# Trials of a nanobody against a minor capsid protein

Target, the minor capsid protein from Amycolatopsis: MADDFDAALDAFDDAIRAGLVRGVQEVTEDLKRESQNLVPYDQGDLSRSAKTSMDTSGPTVQGAVSYDTAYAVRQHEETTWRHQDGRTAKYLATPLRANSGRYQEHIAQAIQTETE

Starting nanobody (VHH), residues numbered sequentially along the chain: QVQLVESGGGSVQAGGSLRLSCVASGDTSGFIYVGWFRQAPGKEREGVAALKIKSGRAYYADSVKGRFTVSLDNAKNTVYLQMNSLKPEDTALYYCAAADARGLLRRGVSQADYWGQGTQVTVSA

Here is the predicted structure of the unmutated complex.
Amino acid sequence: MADDFDAALDAFDDAIRAGLVRGVQEVTEDLKRESQNLVPYDQGDLSRSAKTSMDTSGPTVQGAVSYDTAYAVRQHEETTWRHQDGRTAKYLATPLRANSGRYQEHIAQAIQTETE
Amino acid sequence: QVQLVESGGGSVQAGGSLRLSCVASGDTSGFIYVGWFRQAPGKEREGVAALKIKSGRAYYADSVKGRFTVSLDNAKNTVYLQMNSLKPEDTALYYCAAADARGLLRRGVSQADYWGQGTQVTVSA
């Protein structure tokens, strides 16, 4: 028989996870938009290939932004020609680094919202 | 760098009252709950009361409901546990604990991120 306190903590864990999932989803969509803003106009097919995905199957919630993997993989593998061949990596890494603090705060606020 | 420091423990006779205080220092802006836990000798630590920071909604263990009240003074960053109608079975080391949303981000569960050192409450028959 569950104590009211124990039951409240169990419901709290569910609310925390809901906030985490929503928060990660929202920042992942924002990362996609920020990344797309860095793609040059003449690479519209690459920009349009951007997709978000979520992995909520384990204890950690993860979001990812990916581009057409065939094109992006080739760009990364030729990093010695950085300005041309590193563009996809920069399109993801740069906005993620620039926004990582803001994203963590956004996720924390989503958790706070769902647990109230 | 967050620290929780409890005070207000002591010895009282059954039927008496005590008020515990928990002063938080450091960056508390991410706190989502603060709670009181207790551990009697030879027993597992158990939850006593918890307070959701933004809503102020309180939750209590059945064994203390109606006798204990948790409250928050935001201006002093202090959480109180008012303990009335004390019984010998309330004898325990009482801990203040807090969960921070940024710590929960890493763990994904409600476990408290910060714990105080505890304050002893002893209730004699």
């Amino acid at each position: 028989m569950a104590d009211d306190f124990d039951a409240a903590l169990d419901a709290f864990d569910d609310a925390i996870r809901a906030g985490l999932v929503r928060g990660v989803q929202e920042v992942t969509e924002d990362l996609k938009r920020e990344s797309q803003n860095l793609v040059p106009y003449d690479q519209g097919d690459l920009s349009r290939s951007a997709k978000t995905s979520m992995d909520t199957s384990g204890p950690t919630v993860q979001g990812a932004v990916s581009y057409d993997t065939a094109y992006a993989v080739r760009q990364h593998e030729e990093t010695t020609w950085r300005h041309q061949d590193g563009r996809t990596a920069k399109y993801l890494a740069t906005p993620l680094r620039a926004n990582s603090g803001r994203y963590q705060e956004h996720i924390a606020q989503a958790i706070q919202t769902e647990t109230e | 760098q967050v620290q929780l420091v409890e005070s207000g423990g002591g010895s009282v006779q059954a039927g008496g009252s005590l008020r515990l205080s928990c002063v938080a220092s450091g960056d508390t802006s991410g706190f989502i709950y603060v709670g009181w836990f207790r551990q009697a000798p030879g027993k597992e630590r158990e939850g006593v009361a918890a307070l959701k920071i933004k809503s102020g909604r309180a939750y209590y263990a059945d064994s203390v409901k109606g006798r204990f009240t948790v409250s928050l003074d935001n201006a002093k960053n202090t959480v109180y546990l008012q303990m009335n109608s004390l019984k010998p079975e309330d004898t325990a080391l009482y801990y203040c604990a807090a969960a921070d949303a940024r710590g929960l981000l890493r763990r994904g569960v409600s476990q408290a991120d910060y714990w105080g050192q505890g304050t002893q409450v002893t209730v004699s028959a």

The structures and the binding outcomes below are all a prediction model's reasonable guesses; nothing here has been measured.

## 1. Trial 1: S55R, S110E

For the S55R, S110E variant, the interface with the target is predicted to bind no differently, so the starting design remains the current lead. In CDR2, S55 only grazes target E116, while R55 lies firmly against it. In CDR3, S110 touches target F12 and hydrogen-bonds to D13; E110 loses all of this. Binder R102 gains a salt bridge with target E105. An acid near D13 is plausibly unwelcome, and the gains elsewhere may offset it.

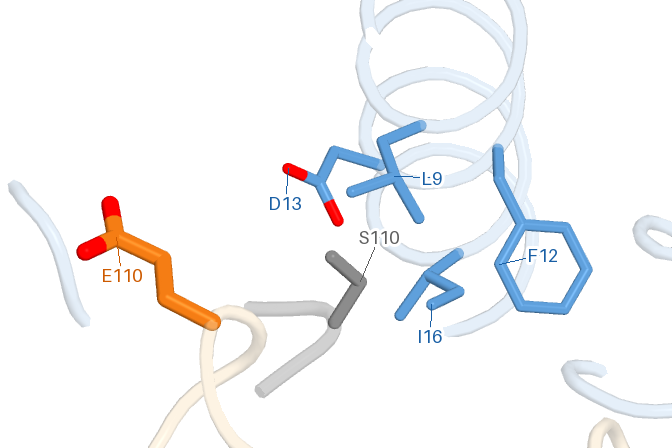
S110E near target residues L9, F12, D13 and I16, with the old side chain gray, the new one orange and the target blue. Dashes in these pictures mark polar contacts in a single prediction; the text goes by what most predictions agree on, which may be fewer bonds.

## 2. Trial 2: I32Y, I53W

The binder is altered by I32Y in CDR1 and I53W in CDR2, and its grip on the target is predicted to stay as it was. The current lead does not change. I32 sits against target F12 and Q112; Y32 turns to I16 and T115 instead. I53 has no steady contact, and W53 adds only a light brush with E116. Binder S110 loses its hydrogen bonds to D13, while F31 gains a backbone hydrogen bond to Q112. The larger aromatic rings appear to exchange contacts more than add them.

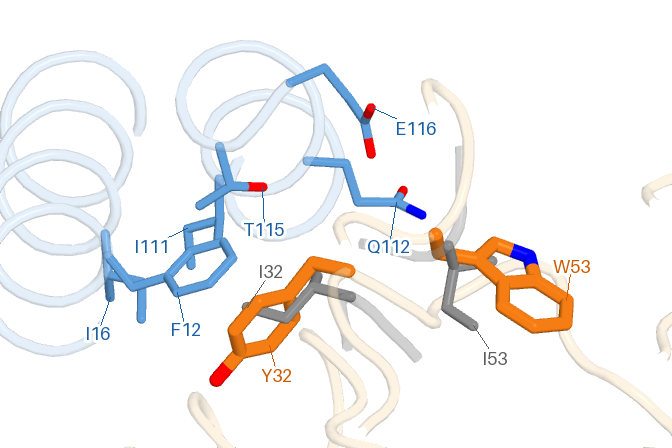
I32Y and I53W near target residues F12, I16, I111, Q112, T115 and E116.

## 3. Trial 3: S55G, R107K

S55G, R107K — predicted call: no difference. The starting design stays in the lead. G55 gives up the slight touch that S55 has with target E116, and position 107, in CDR3, has no steady contact with either side chain. Around them, binder K54 and R102 gain salt bridges with target E116 and E105, while I32 loses Q112 and S110 loses its backbone hydrogen bond to D13. Since neither substituted residue does much at the interface, a neutral result is unsurprising.

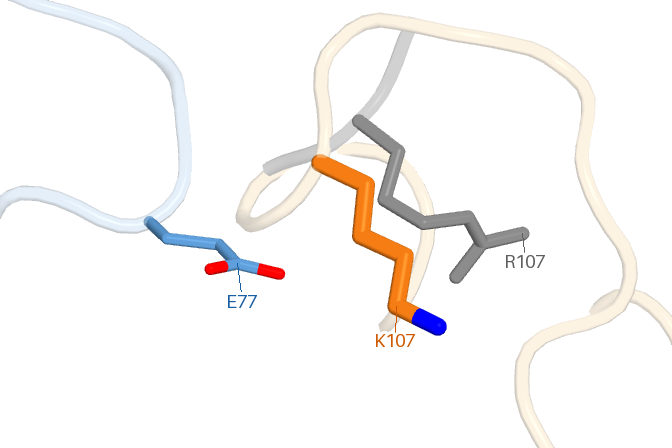
R107K, drawn with target residue E77.

## 4. Trial 4: Y59E, G108V

Predicted binding change for Y59E, G108V: none. The current lead is kept. Y59, in CDR2, rests against target A8, and E59 still does. G108, in CDR3, lightly touches I16 and L20; V108 lightly touches D13 instead. The kept contact with A8 may be why losing the aromatic ring costs nothing visible here, though a small effect of either substitution could be hidden by the other.

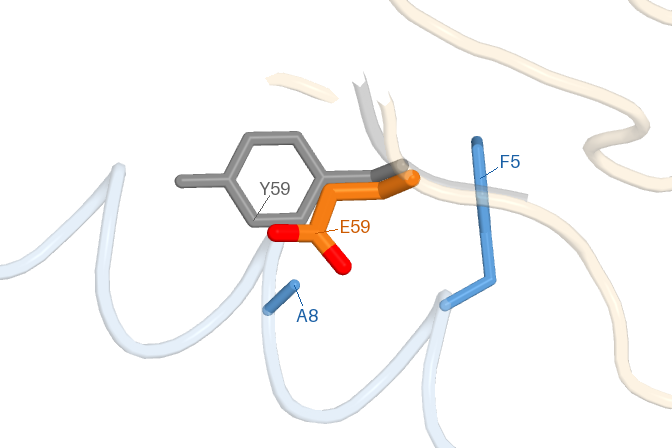
Y59E near target residues F5 and A8.

## 5. Trial 5: Y33L, L104I

For the Y33L, L104I variant, the interface with the target is predicted to bind better, and this variant becomes the current lead. L33, in CDR1, keeps the contact that Y33 has with target F12. I104, in CDR3, keeps the contact that L104 has with I16. Binder R102 gains a salt bridge with E105, while framework F37 loses its contact with F5. Both new side chains are greasy, which suits F12 and I16, but the contacts do not show which substitution helps.

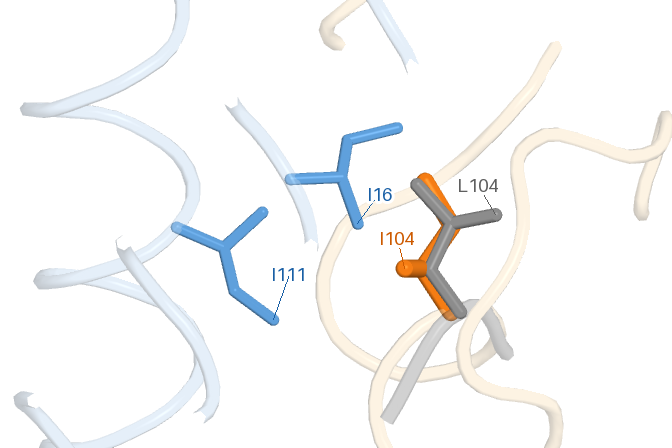
L104I near target residues I16 and I111.

## 6. Trial 6: L33D, Y59L

The binder is altered by L33D and Y59L, and its grip on the target is predicted to loosen. The lead from trial 5 stands. There, L33 lies against target F12 and Y59 against A8. The model finds no reliable placement for the variant, so its new contacts cannot be read. A charged aspartate is a poor match for the greasy ring of F12, which may contribute, but Y59L changes at the same time and the two cannot be separated.

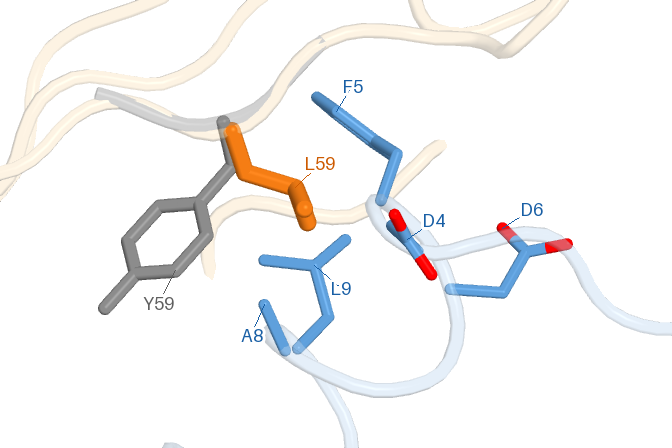
Y59L, laid onto the earlier design's pose, near target residues D4, F5, D6, A8 and L9.

## 7. Trial 7: I32Y

I32Y — predicted call: worse. The current lead is unchanged. In it, I32 touches target F12, I16 and Q112. With Y32 the model no longer settles on a dependable pose. Here the substitution stands alone, so the loss belongs to it. Trial 2 finds the same change neutral beside Y33 and W53, so the penalty seems to depend on the surroundings; tyrosine's extra bulk may fit less well in this lead.

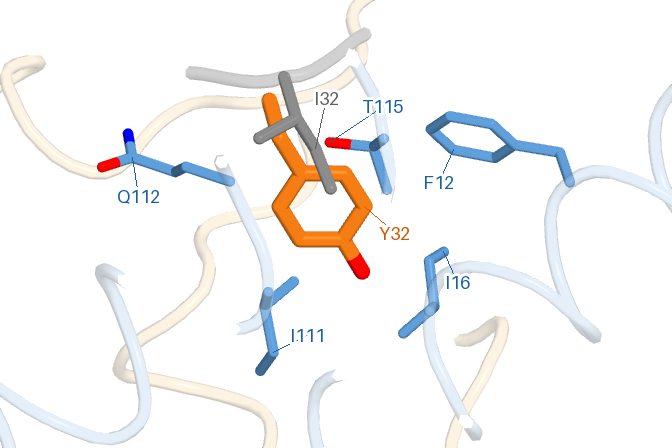
I32Y near target residues F12, I16, I111, Q112 and T115.

## 8. Trial 8: L33Y, L105I

Predicted binding change for L33Y, L105I: none. The lead from trial 5 is retained. Y33 restores the starting residue and still meets target F12. In CDR3, L105 sits against Q104 and I107; I105 keeps I107 and trades Q104 for A108. Both positions retain greasy contact, which fits a neutral result, although opposing effects could also cancel.

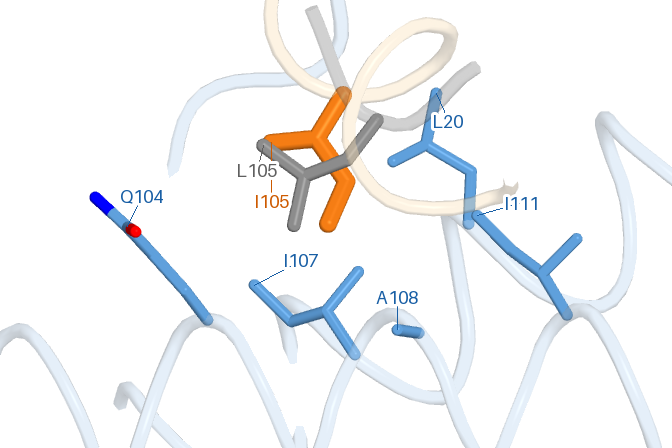
L105I near target residues L20, Q104, I107, A108 and I111.

## 9. Trial 9: I32Y, L105I

For the I32Y, L105I variant, the interface with the target is predicted to bind worse, and the current lead stays. I32 starts against target F12, I16 and Q112, and L105 against Q104 and I107. The variant has no trustworthy modelled pose, so the new contacts are unknown. I32Y is also unfavorable by itself in trial 7, which makes it the likelier source, with any contribution from L105I unresolved.

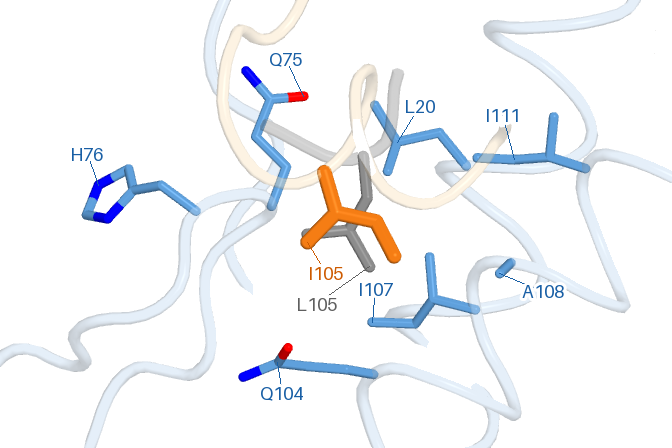
L105I near target residues L20, Q75, H76, Q104, I107, A108 and I111.

## 10. Trial 10: L33I, R102I

The binder is altered by L33I and R102I, and its grip on the target is predicted to be no different. The current lead holds. I33 keeps the contact with target F12. In CDR3, R102 forms a salt bridge with E105; I102 cannot, and leans on A108 instead. Binder K52 gains a hydrogen bond to the backbone of T115, while S29 loses its backbone hydrogen bond to Q112. The new greasy contact may make up for the lost charge pair.

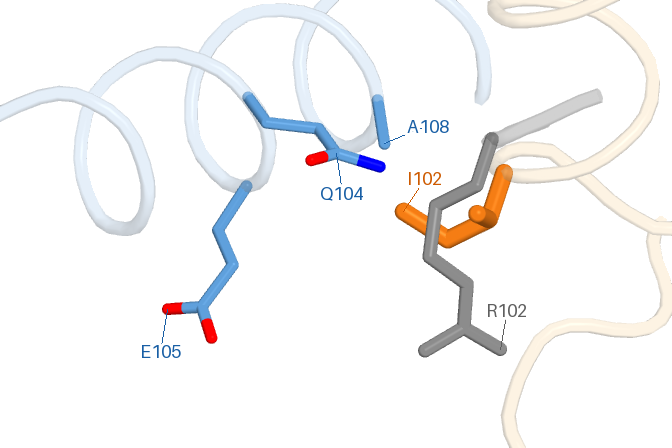
R102I near target residues Q104, E105 and A108.

## 11. Trial 11: L105V

L105V — predicted call: far better. This single substitution joins Y33L and L104I in a new current lead. L105 sits against target Q104 and I107; V105 keeps both and adds A108, even as binder S110 loses its hydrogen bond to D13. Isoleucine also reaches A108 in trial 8 without a net gain, so that contact alone does not explain the jump. Valine's smaller size may simply fit better.

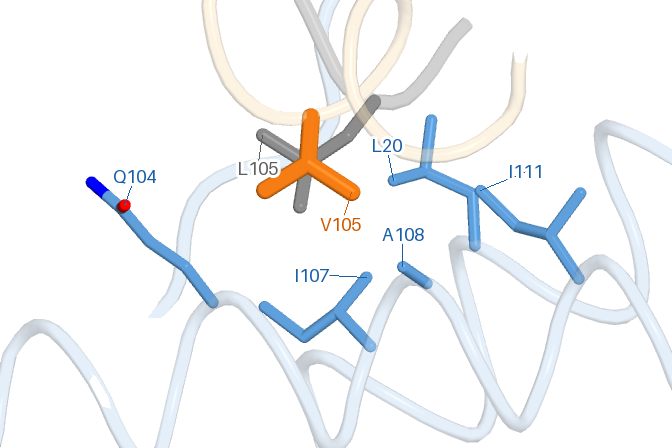
L105V near target residues L20, Q104, I107, A108 and I111.

## 12. Trial 12: L33K, Y59V

Predicted binding change for L33K, Y59V: a large decrease. The lead from trial 11 remains. K33 still touches target F12 and gains a salt bridge with D13, and V59 keeps the contacts of Y59 with F5 and A8. Yet the whole pose shifts, and framework D62 loses its contact with D3. The shift may cost more than the new charge pair brings; which substitution causes it is not clear.

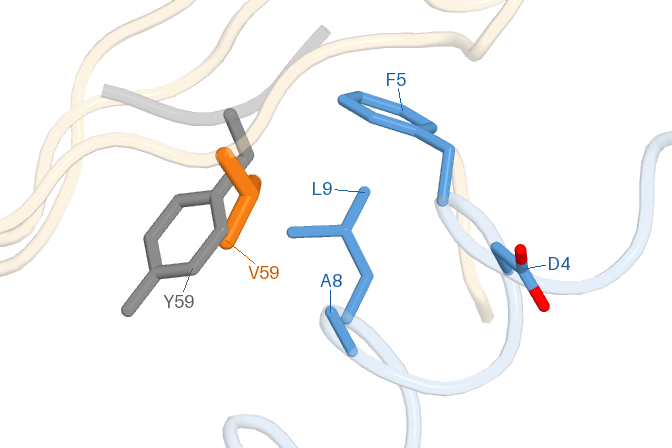
Y59V near target residues D4, F5, A8 and L9.

## 13. Trial 13: L33F, I104E

For the L33F, I104E variant, the interface with the target is predicted to bind worse, so the current lead is kept. F33 holds on to target F12 and adds L9. I104 sits against I16 and I111, but E104 has no steady contact. Neighboring V105 also gives up Q104, I107 and A108, touching I16 instead. A charged glutamate probably suits the greasy I16 and I111 poorly, though L33F may play some part.

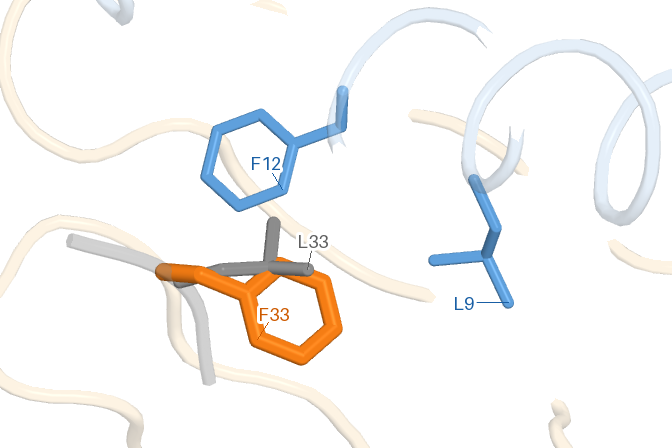
L33F near target residues L9 and F12.

## 14. Trial 14: R102L, R106N

The binder is altered by R102L and R106N, both in CDR3, and its grip on the target is predicted to loosen. The current lead stays. L102 exchanges the salt bridge with target E105 for contact with A108. R106 only skims Q104, and N106 does the same. Losing the charge pair may hurt, but R102I loses it too in trial 10 without a net penalty, so the contacts leave this result partly unexplained.

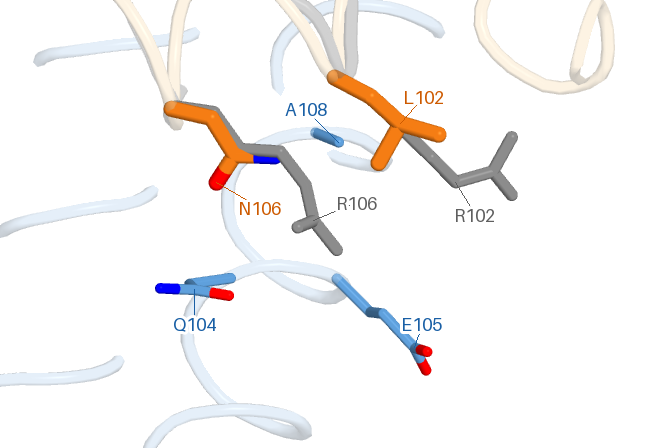
R102L and R106N near target residues Q104, E105 and A108.

## 15. Trial 15: Y59W, A101R

Y59W, A101R — predicted call: far worse. The lead from trial 11 stands. Y59 rests against target F5 and A8, and A101, in CDR3, against A108 and I111. The variant cannot be placed with confidence, so no new contacts can be described. Arginine is much larger than alanine and carries a charge, so it may not fit against A108 and I111, but Y59W could share the blame.

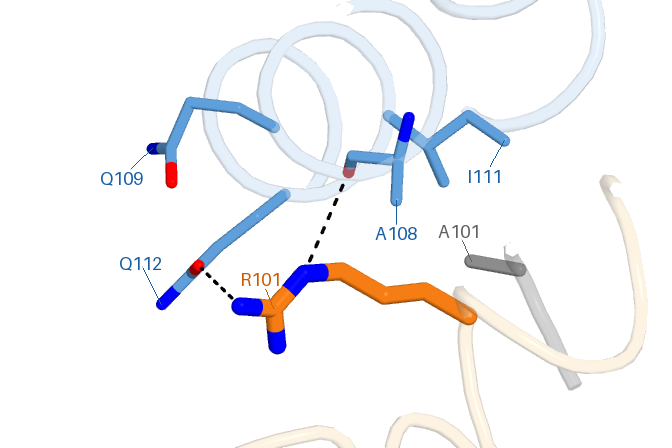
A101R near target residues A108, Q109, I111 and Q112.

## 16. Trial 16: G30S, A99R

Predicted binding change for G30S, A99R: an increase. The variant becomes the current lead. In CDR1, S30 makes the same faint contact with target Q112 as G30. In CDR3, A99 barely reaches F12, whereas R99 forms a salt bridge with D13. Pairing a positive side chain with an acid is a plausible source of the gain, though the two substitutions are not tested apart.

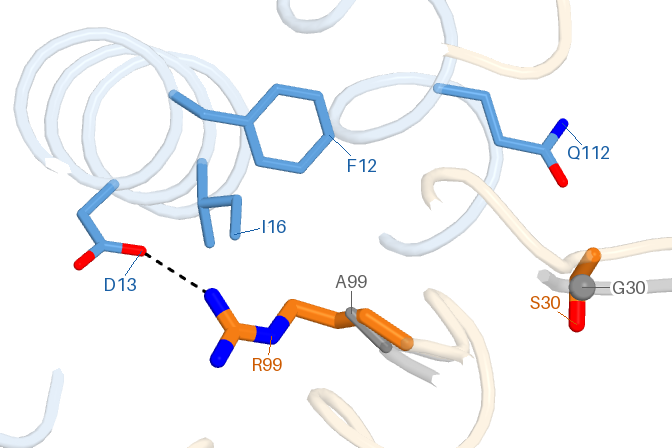
A99R and G30S near target residues F12, D13, I16 and Q112.

## 17. Trial 17: A58T, I104F

For the A58T, I104F variant, the interface with the target is predicted to bind far worse, and the lead from trial 16 is kept. Position 58, in CDR2, has no steady contact before or after. F104 keeps target I16 but loses I111, and binder R106 loses its hydrogen bond to Q104. Phenylalanine is bulkier than isoleucine and may fit this spot badly, although A58T is not ruled out as a contributor.

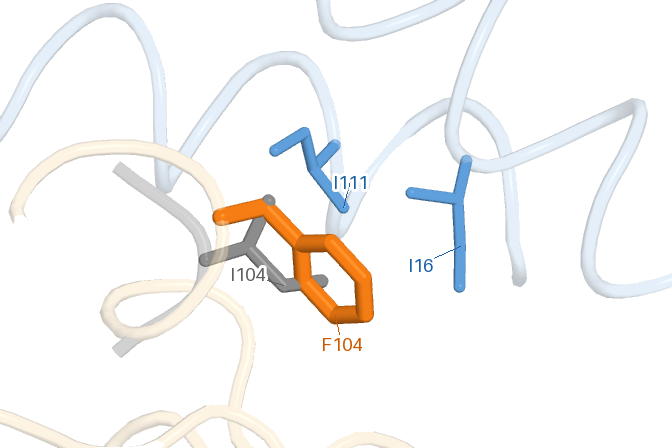
I104F near target residues I16 and I111.

## 18. Trial 18: K54R, S110I

The binder is altered by K54R and S110I, and its grip on the target is predicted to be unchanged. The current lead stays. In CDR2, K54 sits against target E116; R54 adds Q112 and a salt bridge with E116. In CDR3, S110 has no steady contact, while I110 meets D13 and I16. Binder R106 loses its hydrogen bond to Q104. The added contacts bring no net gain, perhaps because losses elsewhere offset them.

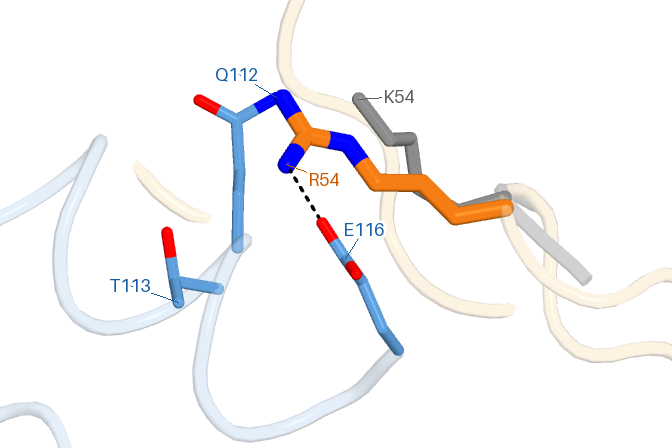
K54R near target residues Q112, T113 and E116.

## The final design

The overall best is the variant from trial 16, which carries G30S, Y33L, A99R, L104I and L105V and is predicted to bind far better than the starting design: QVQLVESGGGSVQAGGSLRLSCVASGDTSSFILVGWFRQAPGKEREGVAALKIKSGRAYYADSVKGRFTVSLDNAKNTVYLQMNSLKPEDTALYYCAARDARGIVRRGVSQADYWGQGTQVTVSA

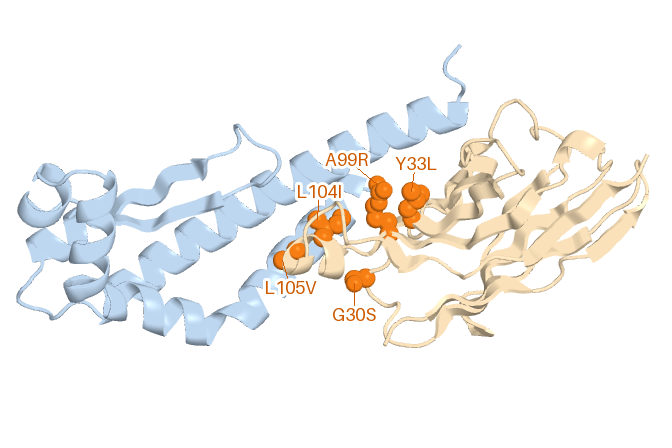
The whole final complex, with the target pale blue, the binder pale orange and the side chains that differ from the start shown as orange spheres.

## What this target wants from a binder

The predictions favor a greasy core flanked by charge pairs. In the core, CDR1 residues 32 and 33 meet target F12, and CDR3 residues 101, 104 and 105 meet I16, I107, A108 and I111.

Position 105 gives the clearest lesson: valine is strongly favored over leucine on its own, while isoleucine shows no gain in company. Position 104 appears to want a compact greasy side chain such as isoleucine; glutamate and phenylalanine both appear in weaker variants, each alongside another change. Isoleucine is the safer choice at 32, since tyrosine is unfavorable alone in the improved design. Position 33 accepts leucine, isoleucine or tyrosine, but aspartate and lysine occur only in losing pairs. Small alanine at 101 looks worth keeping, with the doubt that arginine is tried only beside Y59W.

At the edges, arginine at 99 is a promising partner for target D13, though it arrives together with G30S. A new charge pair is no guarantee: L33K also reaches D13, in a variant predicted to be far worse. R102 pairs with E105, but its replacements give mixed results. Framework K65 pairs with D4 in the final design and is never varied.

Positions 55 and 110 tolerate the changes tried, as does 54 with arginine, so they offer little leverage here. Tyrosine at 59 is a sensible default: glutamate is neutral in the starting design, while leucine, valine and tryptophan appear only in losing pairs. Above all, the predictions advise against placing charge or extra bulk in the greasy core, and against counting contacts as proof of better binding.